# Designing a nanobody against ParE

The most distinctive residue of this site on the plasmid stabilization system protein ParE is a loop proline, which the starting nanobody surrounds with framework and CDR3 side chains. Every structure and binding outcome here comes from computational prediction, and none is measured.

Target: MYRISITAQAQAEADAAYAWMYEHISPIFAEKWYQQLFENIETLTRHPNRCPIASESHKFPVEIRELLYGRSKHSKHRILFTVADDVVQILYVRHTARDEEES

Starting nanobody: QVQLQESGGGLVQAGGSLRLSCAASGSIGSIDAMGWYRQAPGKEREFVAGILDSGSRSYADSVKGRFTISRDNDTVYLQMNSLKPEDTAVYYCAALVSDPRNGGALYTYWGQGTQVTVSS

Co-folded model of the target and the binder:
Amino acid sequence: MYRISITAQAQAEADAAYAWMYEHISPIFAEKWYQQLFENIETLTRHPNRCPIASESHKFPVEIRELLYGRSKHSKHRILFTVADDVVQILYVRHTARDEEES
Amino acid sequence: QVQLQESGGGLVQAGGSLRLSCAASGSIGSIDAMGWYRQAPGKEREFVAGILDSGSRSYADSVKGRFTISRDNDTVYLQMNSLKPEDTAVYYCAALVSDPRNGGALYTYWGQGTQVTVSS
Repeated sequence: MYRISITAQAQAEADAAYAWMYEHISPIFAEKWYQQLFENIETLTRHPNRCPIASESHKFPVEIRELLYGRSKHSKHRILFTVADDVVQILYVRHTARDEEES
Repeated sequence: QVQLQESGGGLVQAGGSLRLSCAASGSIGSIDAMGWYRQAPGKEREFVAGILDSGSRSYADSVKGRFTISRDNDTVYLQMNSLKPEDTAVYYCAALVSDPRNGGALYTYWGQGTQVTVSS
């Protein structure tokens, strides 16, 4: 139903999280986390508006929604995206402990 | 650095129309999205309409069917028809820009705003 588009920023953040988990947790954990991240992103091809508007949505030119993904407290991430027509654009993949509210 | 310049605001009677423009200038990467927010006195800034680089569009429920967003290169437009007094606000243009020199990092730029006043 919806087409997924992933920004270079979101891809870079996913890769950085993968690299950190690979080094600091285990290669097996990192590989599974990365696979499941993209499986969760793919769920947004259906009913992406089910996800709540992110609290920082007002800081962007488009409405931003969030999908939470994670296996543990240290691997929880926010998938931040926008919906326009039949497109879901993934803008960021950010660890939940990254506090962007301090700006 | 990207600079946004809005124009086209003004005073109009209820039921009338206005066309806002926002021109982006400067030179950093590509503009992934542009959009409009508005803020009435004593209210929080609210999303109005947005457009992605792909041309895909999004609208707040309160303006659907009355407002149309469009984009030509680095200029975004907001055609506002059937205006109501509750549309009175300062309208702000915003752009989301990716910087290829910094891994495609995304930055949001804002215009100074343009006043729209709809009298009854």

Numbering runs sequentially along each chain, with no antibody scheme. The proline is ParE P61. Beside its loop lie ParE strands carrying T82, A84, V87, Q89, L91 and Y92. All substitutions are in the nanobody, and each variant is built on, and compared with, the best design so far.

## CDR2 and the turn at ParE D85

S56W replaces a CDR2 serine that rests against ParE A84, D85 and V87. Swapped into the starting design, it is predicted to impair binding. Tryptophan touches the same residues, so its large ring probably adds crowding without finding a new partner.

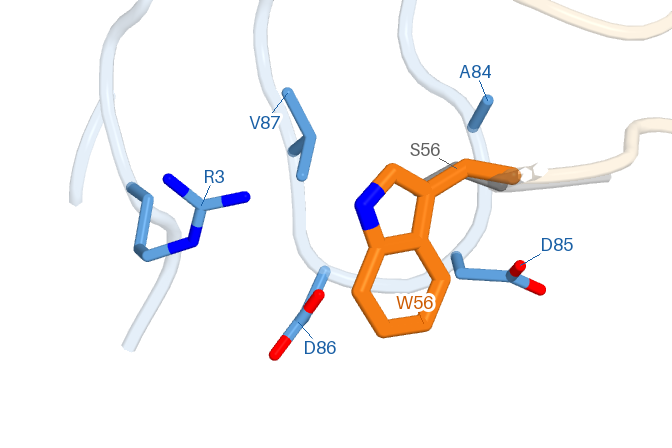
S56W near ParE A84, D85 and V87, with the old side chain in gray, the new one in orange and target residues in blue. These views use one predicted model apiece and draw its polar contacts as dashes; the text follows the consensus of the predictions, so the two can differ.

S58N changes another CDR2 serine, this one lying against ParE A84. Predicted affinity is essentially unaltered, and the substitution is not kept. Asparagine holds the same contact, suggesting room for a slightly larger polar group but no reward for it.

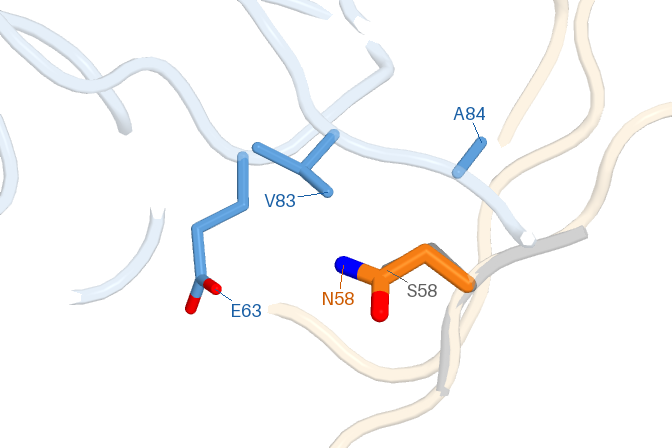
S58N beside ParE E63, V83 and A84.

S56Y returns to the serine facing ParE A84, D85 and V87. Introduce it and you get a decline in predicted binding. Tyrosine keeps those contacts and adds a hydrogen bond to ParE R3, which apparently cannot pay for fitting a ring here.

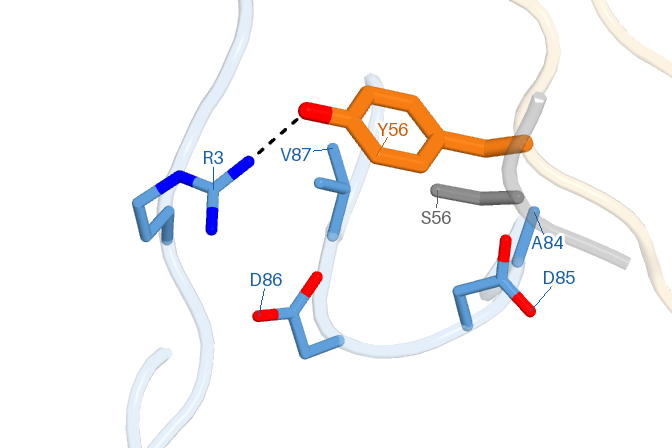
S56Y among ParE R3, A84, D85 and V87.

S54D/S56F/R57K alters three CDR2 residues. S54 has no steady contact, S56 sits at the turn, and R57 hydrogen-bonds through its backbone to ParE D85. Together they sharply impair predicted binding. The complex cannot be placed reliably. Another ring at 56 is a suspect, but its effect cannot be separated from the others.

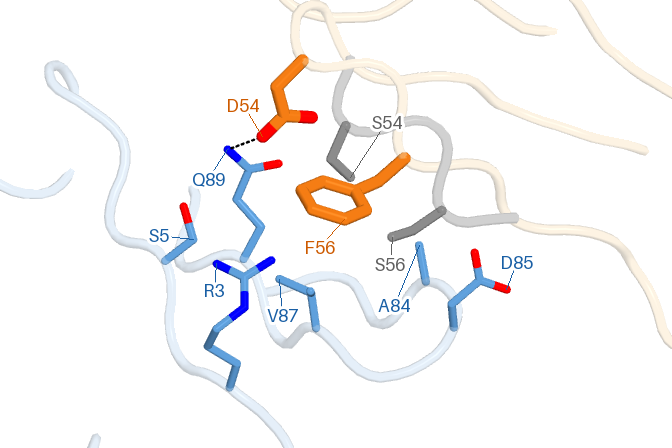
S56F and S54D, with ParE R3, A84, D85 and V87.

R57D reverses the charge of the residue whose backbone pairs with ParE D85. Predicted affinity stays about the same, so arginine remains. The backbone hydrogen bonds survive even with aspartate close to the like charge of D85. This position seems to work mainly through its main chain.

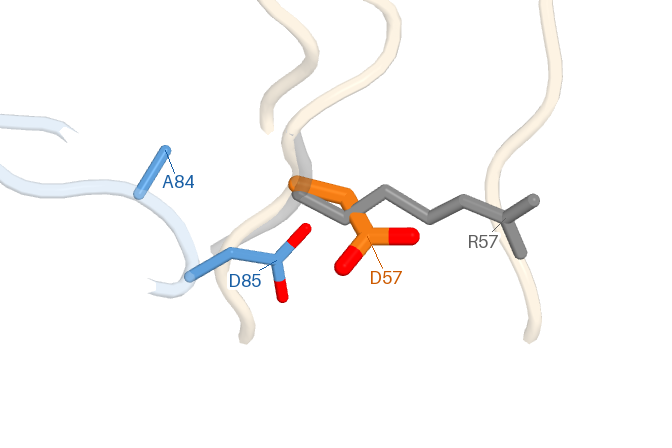
R57D next to ParE A84 and D85.

## Between the proline loop and the turn

G50M/R57Y/T108Y spans both areas. In CDR2, G50 only grazes ParE P61 and V62, while R57 pairs with D85. In CDR3, T108 hydrogen-bonds to the backbone of ParE K59. Make all three changes and predicted binding falls steeply. No dependable binding mode emerges. The added bulk at 50 or 108 could obstruct the loop, though this variant isolates neither.

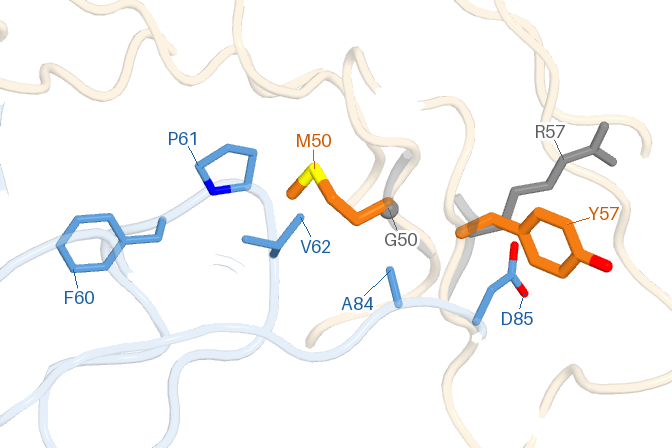
G50M and R57Y laid onto the earlier design's pose, near ParE P61, V62, A84 and D85.

S58Y puts a ring in place of the serine touching ParE A84. The change is predicted to impair binding severely. Tyrosine still meets A84, and now also contacts and hydrogen-bonds to ParE E63. Those contacts do not explain the loss, but since asparagine is tolerated, size is a plausible cause.

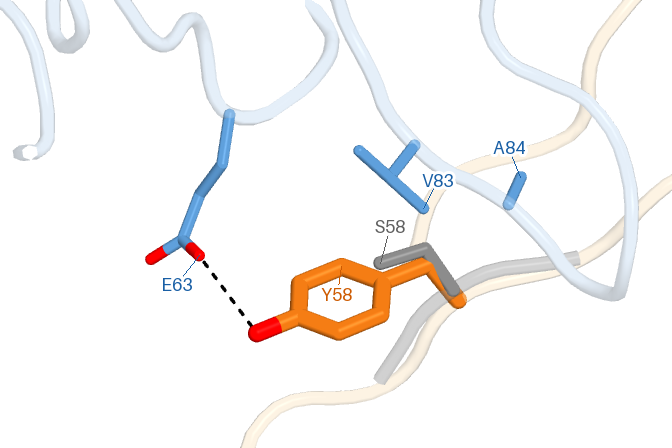
S58Y with ParE E63, V83 and A84.

S58R/G104H/L106V combines the serine beside ParE A84 with two CDR3 positions: G104, which brushes ParE Q9, and L106, which lies against Q9, L91 and Y92. Predicted affinity is badly compromised. The model settles on no clear arrangement, leaving open whether the larger residues or the shortened leucine are responsible.

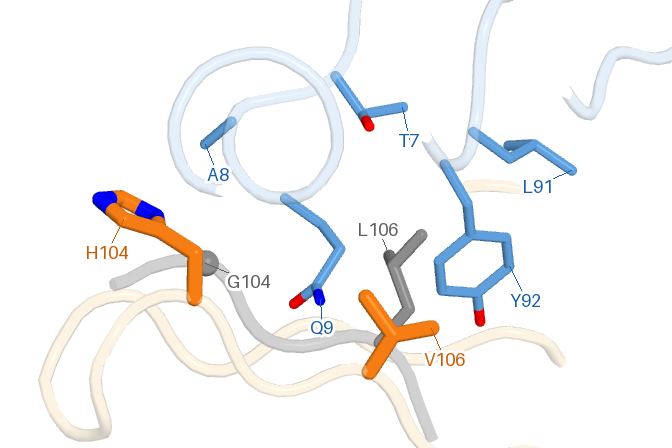
L106V and G104H laid onto the earlier design's pose, by ParE Q9, L91 and Y92.

T108A removes the CDR3 hydroxyl that bonds to the ParE K59 backbone. With it comes a decline in predicted binding. Alanine only skims K59 and P61, although nanobody W110 gains contact with ParE F60. A methyl group probably offers too little, either as a bonding partner or as cover for the loop.

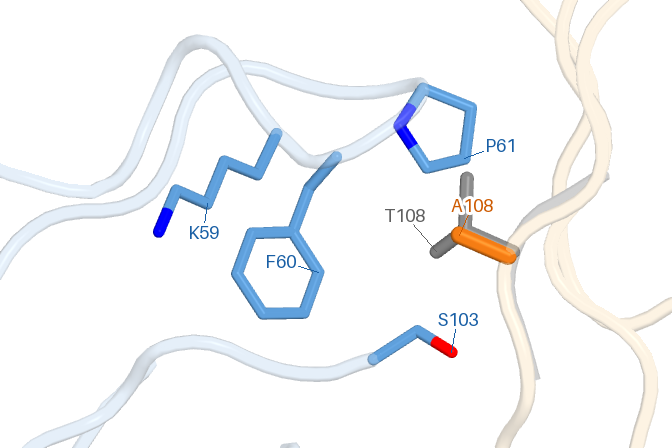
T108A facing ParE K59, F60 and P61.

## The tip of CDR2

G55H gives a side chain to a glycine that has only glancing contact with ParE D85. This is predicted to boost binding, and it becomes the best design so far. Histidine is just as marginal to the interface, so the contacts do not explain the gain. An effect on the shape of CDR2 is possible.

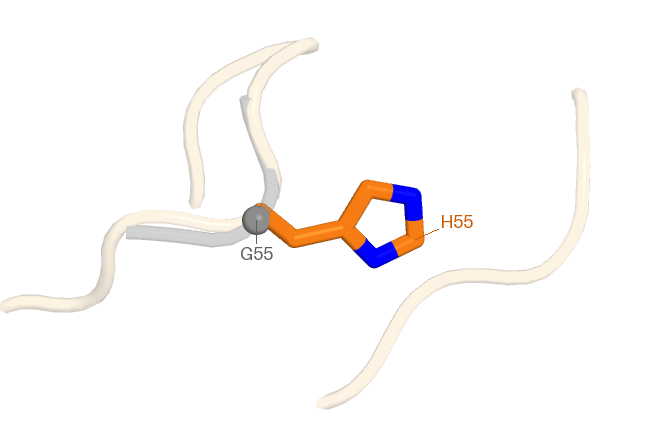
G55H, with no target residue close enough to be drawn.

S56L, on the G55H background, places an aliphatic group at the serine touching ParE A84, D85 and V87. Predicted affinity is compromised. Leucine keeps those neighbors, but nanobody S58 loses ParE A84 and nanobody L96 loses ParE L91. As with the rings, extra volume seems to be the problem, here perhaps nudging the nanobody out of position.

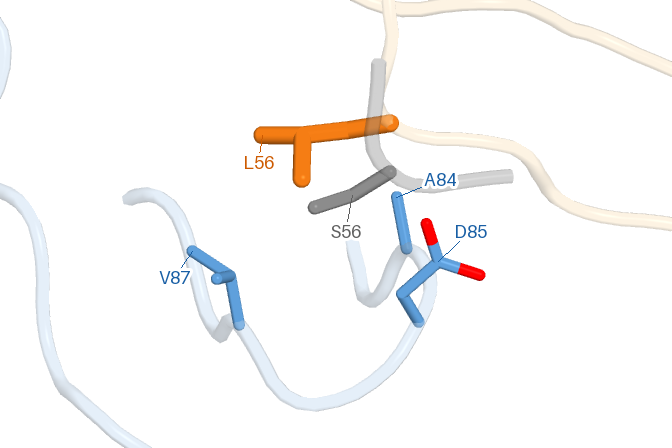
S56L against ParE A84, D85 and V87.

## The proline loop and neighboring strands

A33Q lengthens a CDR1 alanine that hardly reaches ParE P61 and V62. Introduce it and predicted binding improves, so it joins G55H in the best design so far. Glutamine lies along P61 and V62, and hydrogen-bonds to the V62 backbone and to ParE T82 and Q89. It appears long enough to fill the gap, with an amide that can donate and accept bonds between loop and strands.

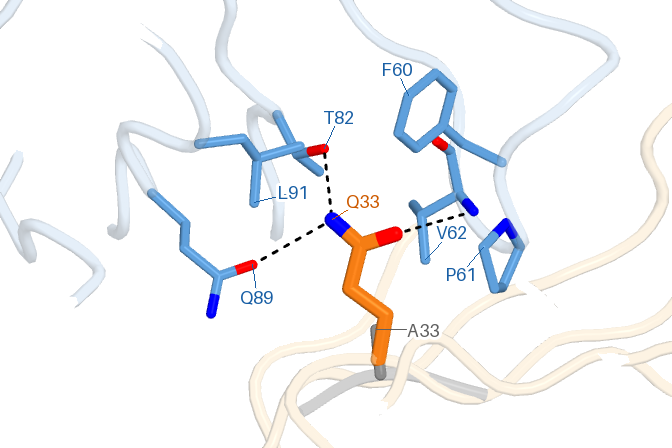
A33Q among ParE P61, V62, T82 and Q89.

G50L replaces the CDR2 glycine in faint contact with ParE P61 and V62. The change greatly weakens predicted binding. The complex becomes uncertain, as it does in the variant containing G50M. Glycine probably leaves space that the target's loop needs.

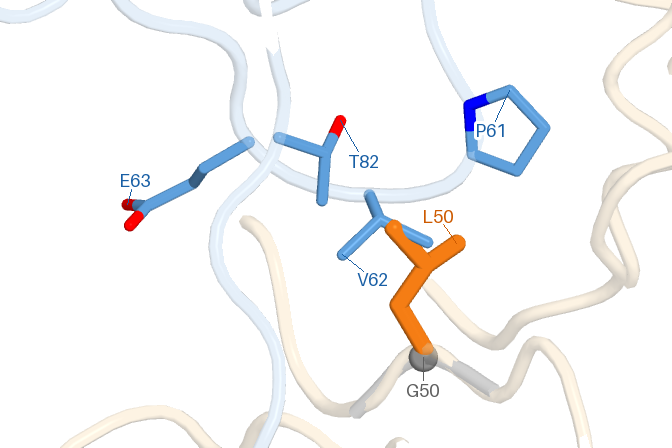
G50L laid onto the earlier design's pose, beside ParE P61, V62, E63 and T82.

L106V, now alone, shortens the CDR3 leucine touching ParE Q9, L91 and Y92. Predicted affinity is heavily compromised. Valine retains only Y92, and nanobody Q33 loses its hydrogen bonds to ParE V62, T82 and Q89. New contacts from nanobody L52 to ParE T82 and from nanobody T108 to ParE K59 do not compensate. Leucine's reach likely helps seat the whole interface, and its loss may also account for the result with S58R/G104H/L106V.

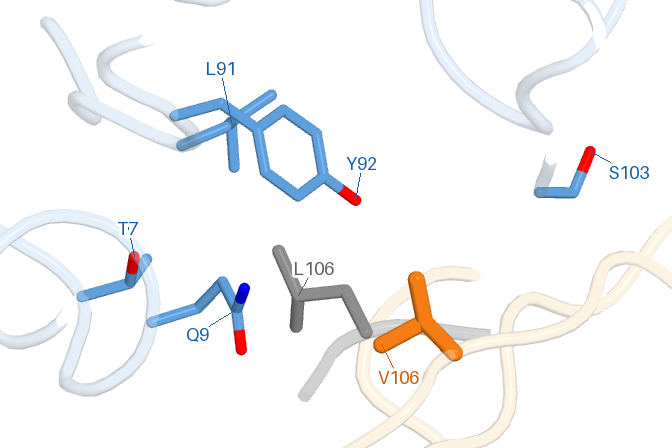
L106V near ParE Q9, L91 and Y92.

S30R/D32L/T108V changes both CDR1 and CDR3. S30 has no steady partner, D32 grazes ParE T7 and Q89, and T108 bonds to the ParE K59 backbone while now also touching P61. The result is an improvement in predicted binding, and all three are carried forward.

R30 still makes no steady contact, L32 settles against ParE T7, and V108 covers ParE F60 and P61. Framework R45 also gains a hydrogen bond to the ParE H58 backbone. Valine is about the size of threonine, so it may offset the lost hydroxyl with nonpolar contact that alanine cannot supply. Still, no single substitution can be given the credit.

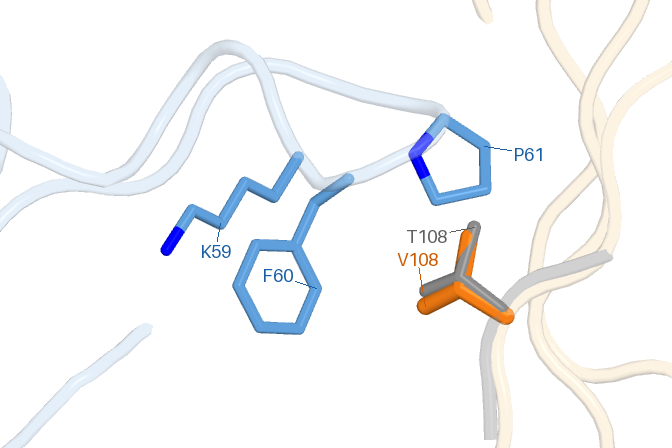
T108V beside ParE K59, F60 and P61.

S56G/L96V/L106P alters the serine at ParE A84, D85 and V87, along with two CDR3 leucines. L96 contacts ParE F60, P61 and L91, and L106 contacts Q9, L91 and Y92. The combination is predicted to impair binding drastically. No trustworthy placement is found. Losing both leucines plausibly hollows out the hydrophobic contact, while glycine and proline could also disturb the loops.

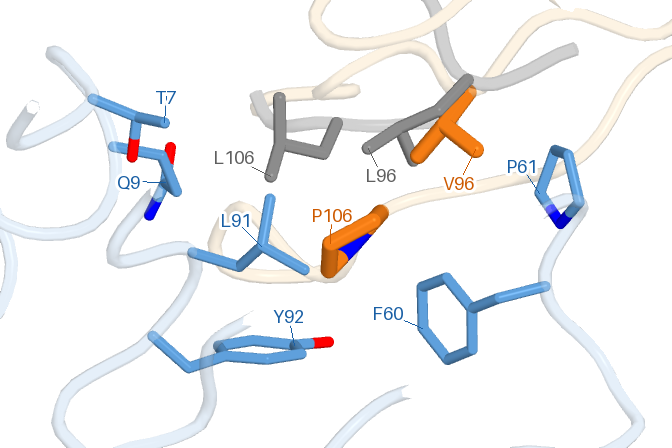
L106P and L96V laid onto the earlier design's pose, with ParE Q9, F60, P61, L91 and Y92.

## What ParE wants from a binder

The best design overall is S30R/D32L/A33Q/G55H/T108V. It is predicted to bind far better than the starting nanobody, with a confidently modelled interface.

Final nanobody: QVQLQESGGGLVQAGGSLRLSCAASGSIGRILQMGWYRQAPGKEREFVAGILDSHSRSYADSVKGRFTISRDNDTVYLQMNSLKPEDTAVYYCAALVSDPRNGGALYVYWGQGTQVTVSS

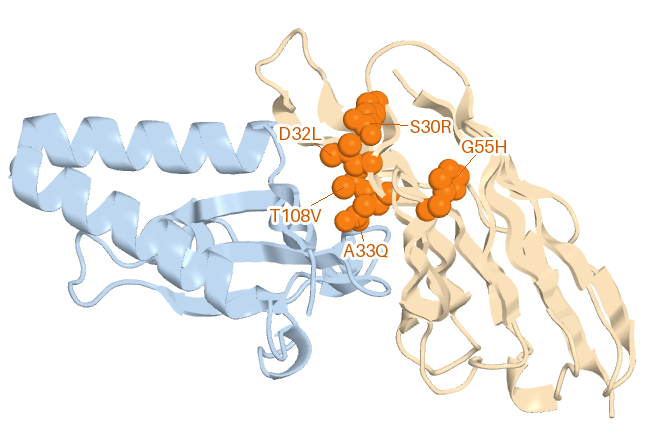
The final complex, with ParE in pale blue, the nanobody in pale orange and side chains that differ from the start as orange spheres.

The predictions favor a close, largely nonpolar fit around ParE F60 and P61, supplied by nanobody Y37, A94, L96 and V108. Y37 also bonds to the loop region's backbone, with F47 and W110 on either side, though these framework residues are never varied. Leucine is favored at nanobody position 106, where it reaches ParE Q9, L91 and Y92, and glutamine at 33, where it links the loop to ParE T82 and Q89.

In CDR2, the models prefer glycine at 50, serine at 56 and a small polar residue at 58, with the backbone of 57 paired to ParE D85. Histidine at 55 helps for unclear reasons, and R30, L32 and V108 are supported only as a set.

The changes to avoid, on these predictions, are bulk at 50 or 56, tyrosine at 58, and shorter side chains at 106 or 108. The extra hydrogen bonds tyrosine makes from 56 or 58 do not rescue it at either position.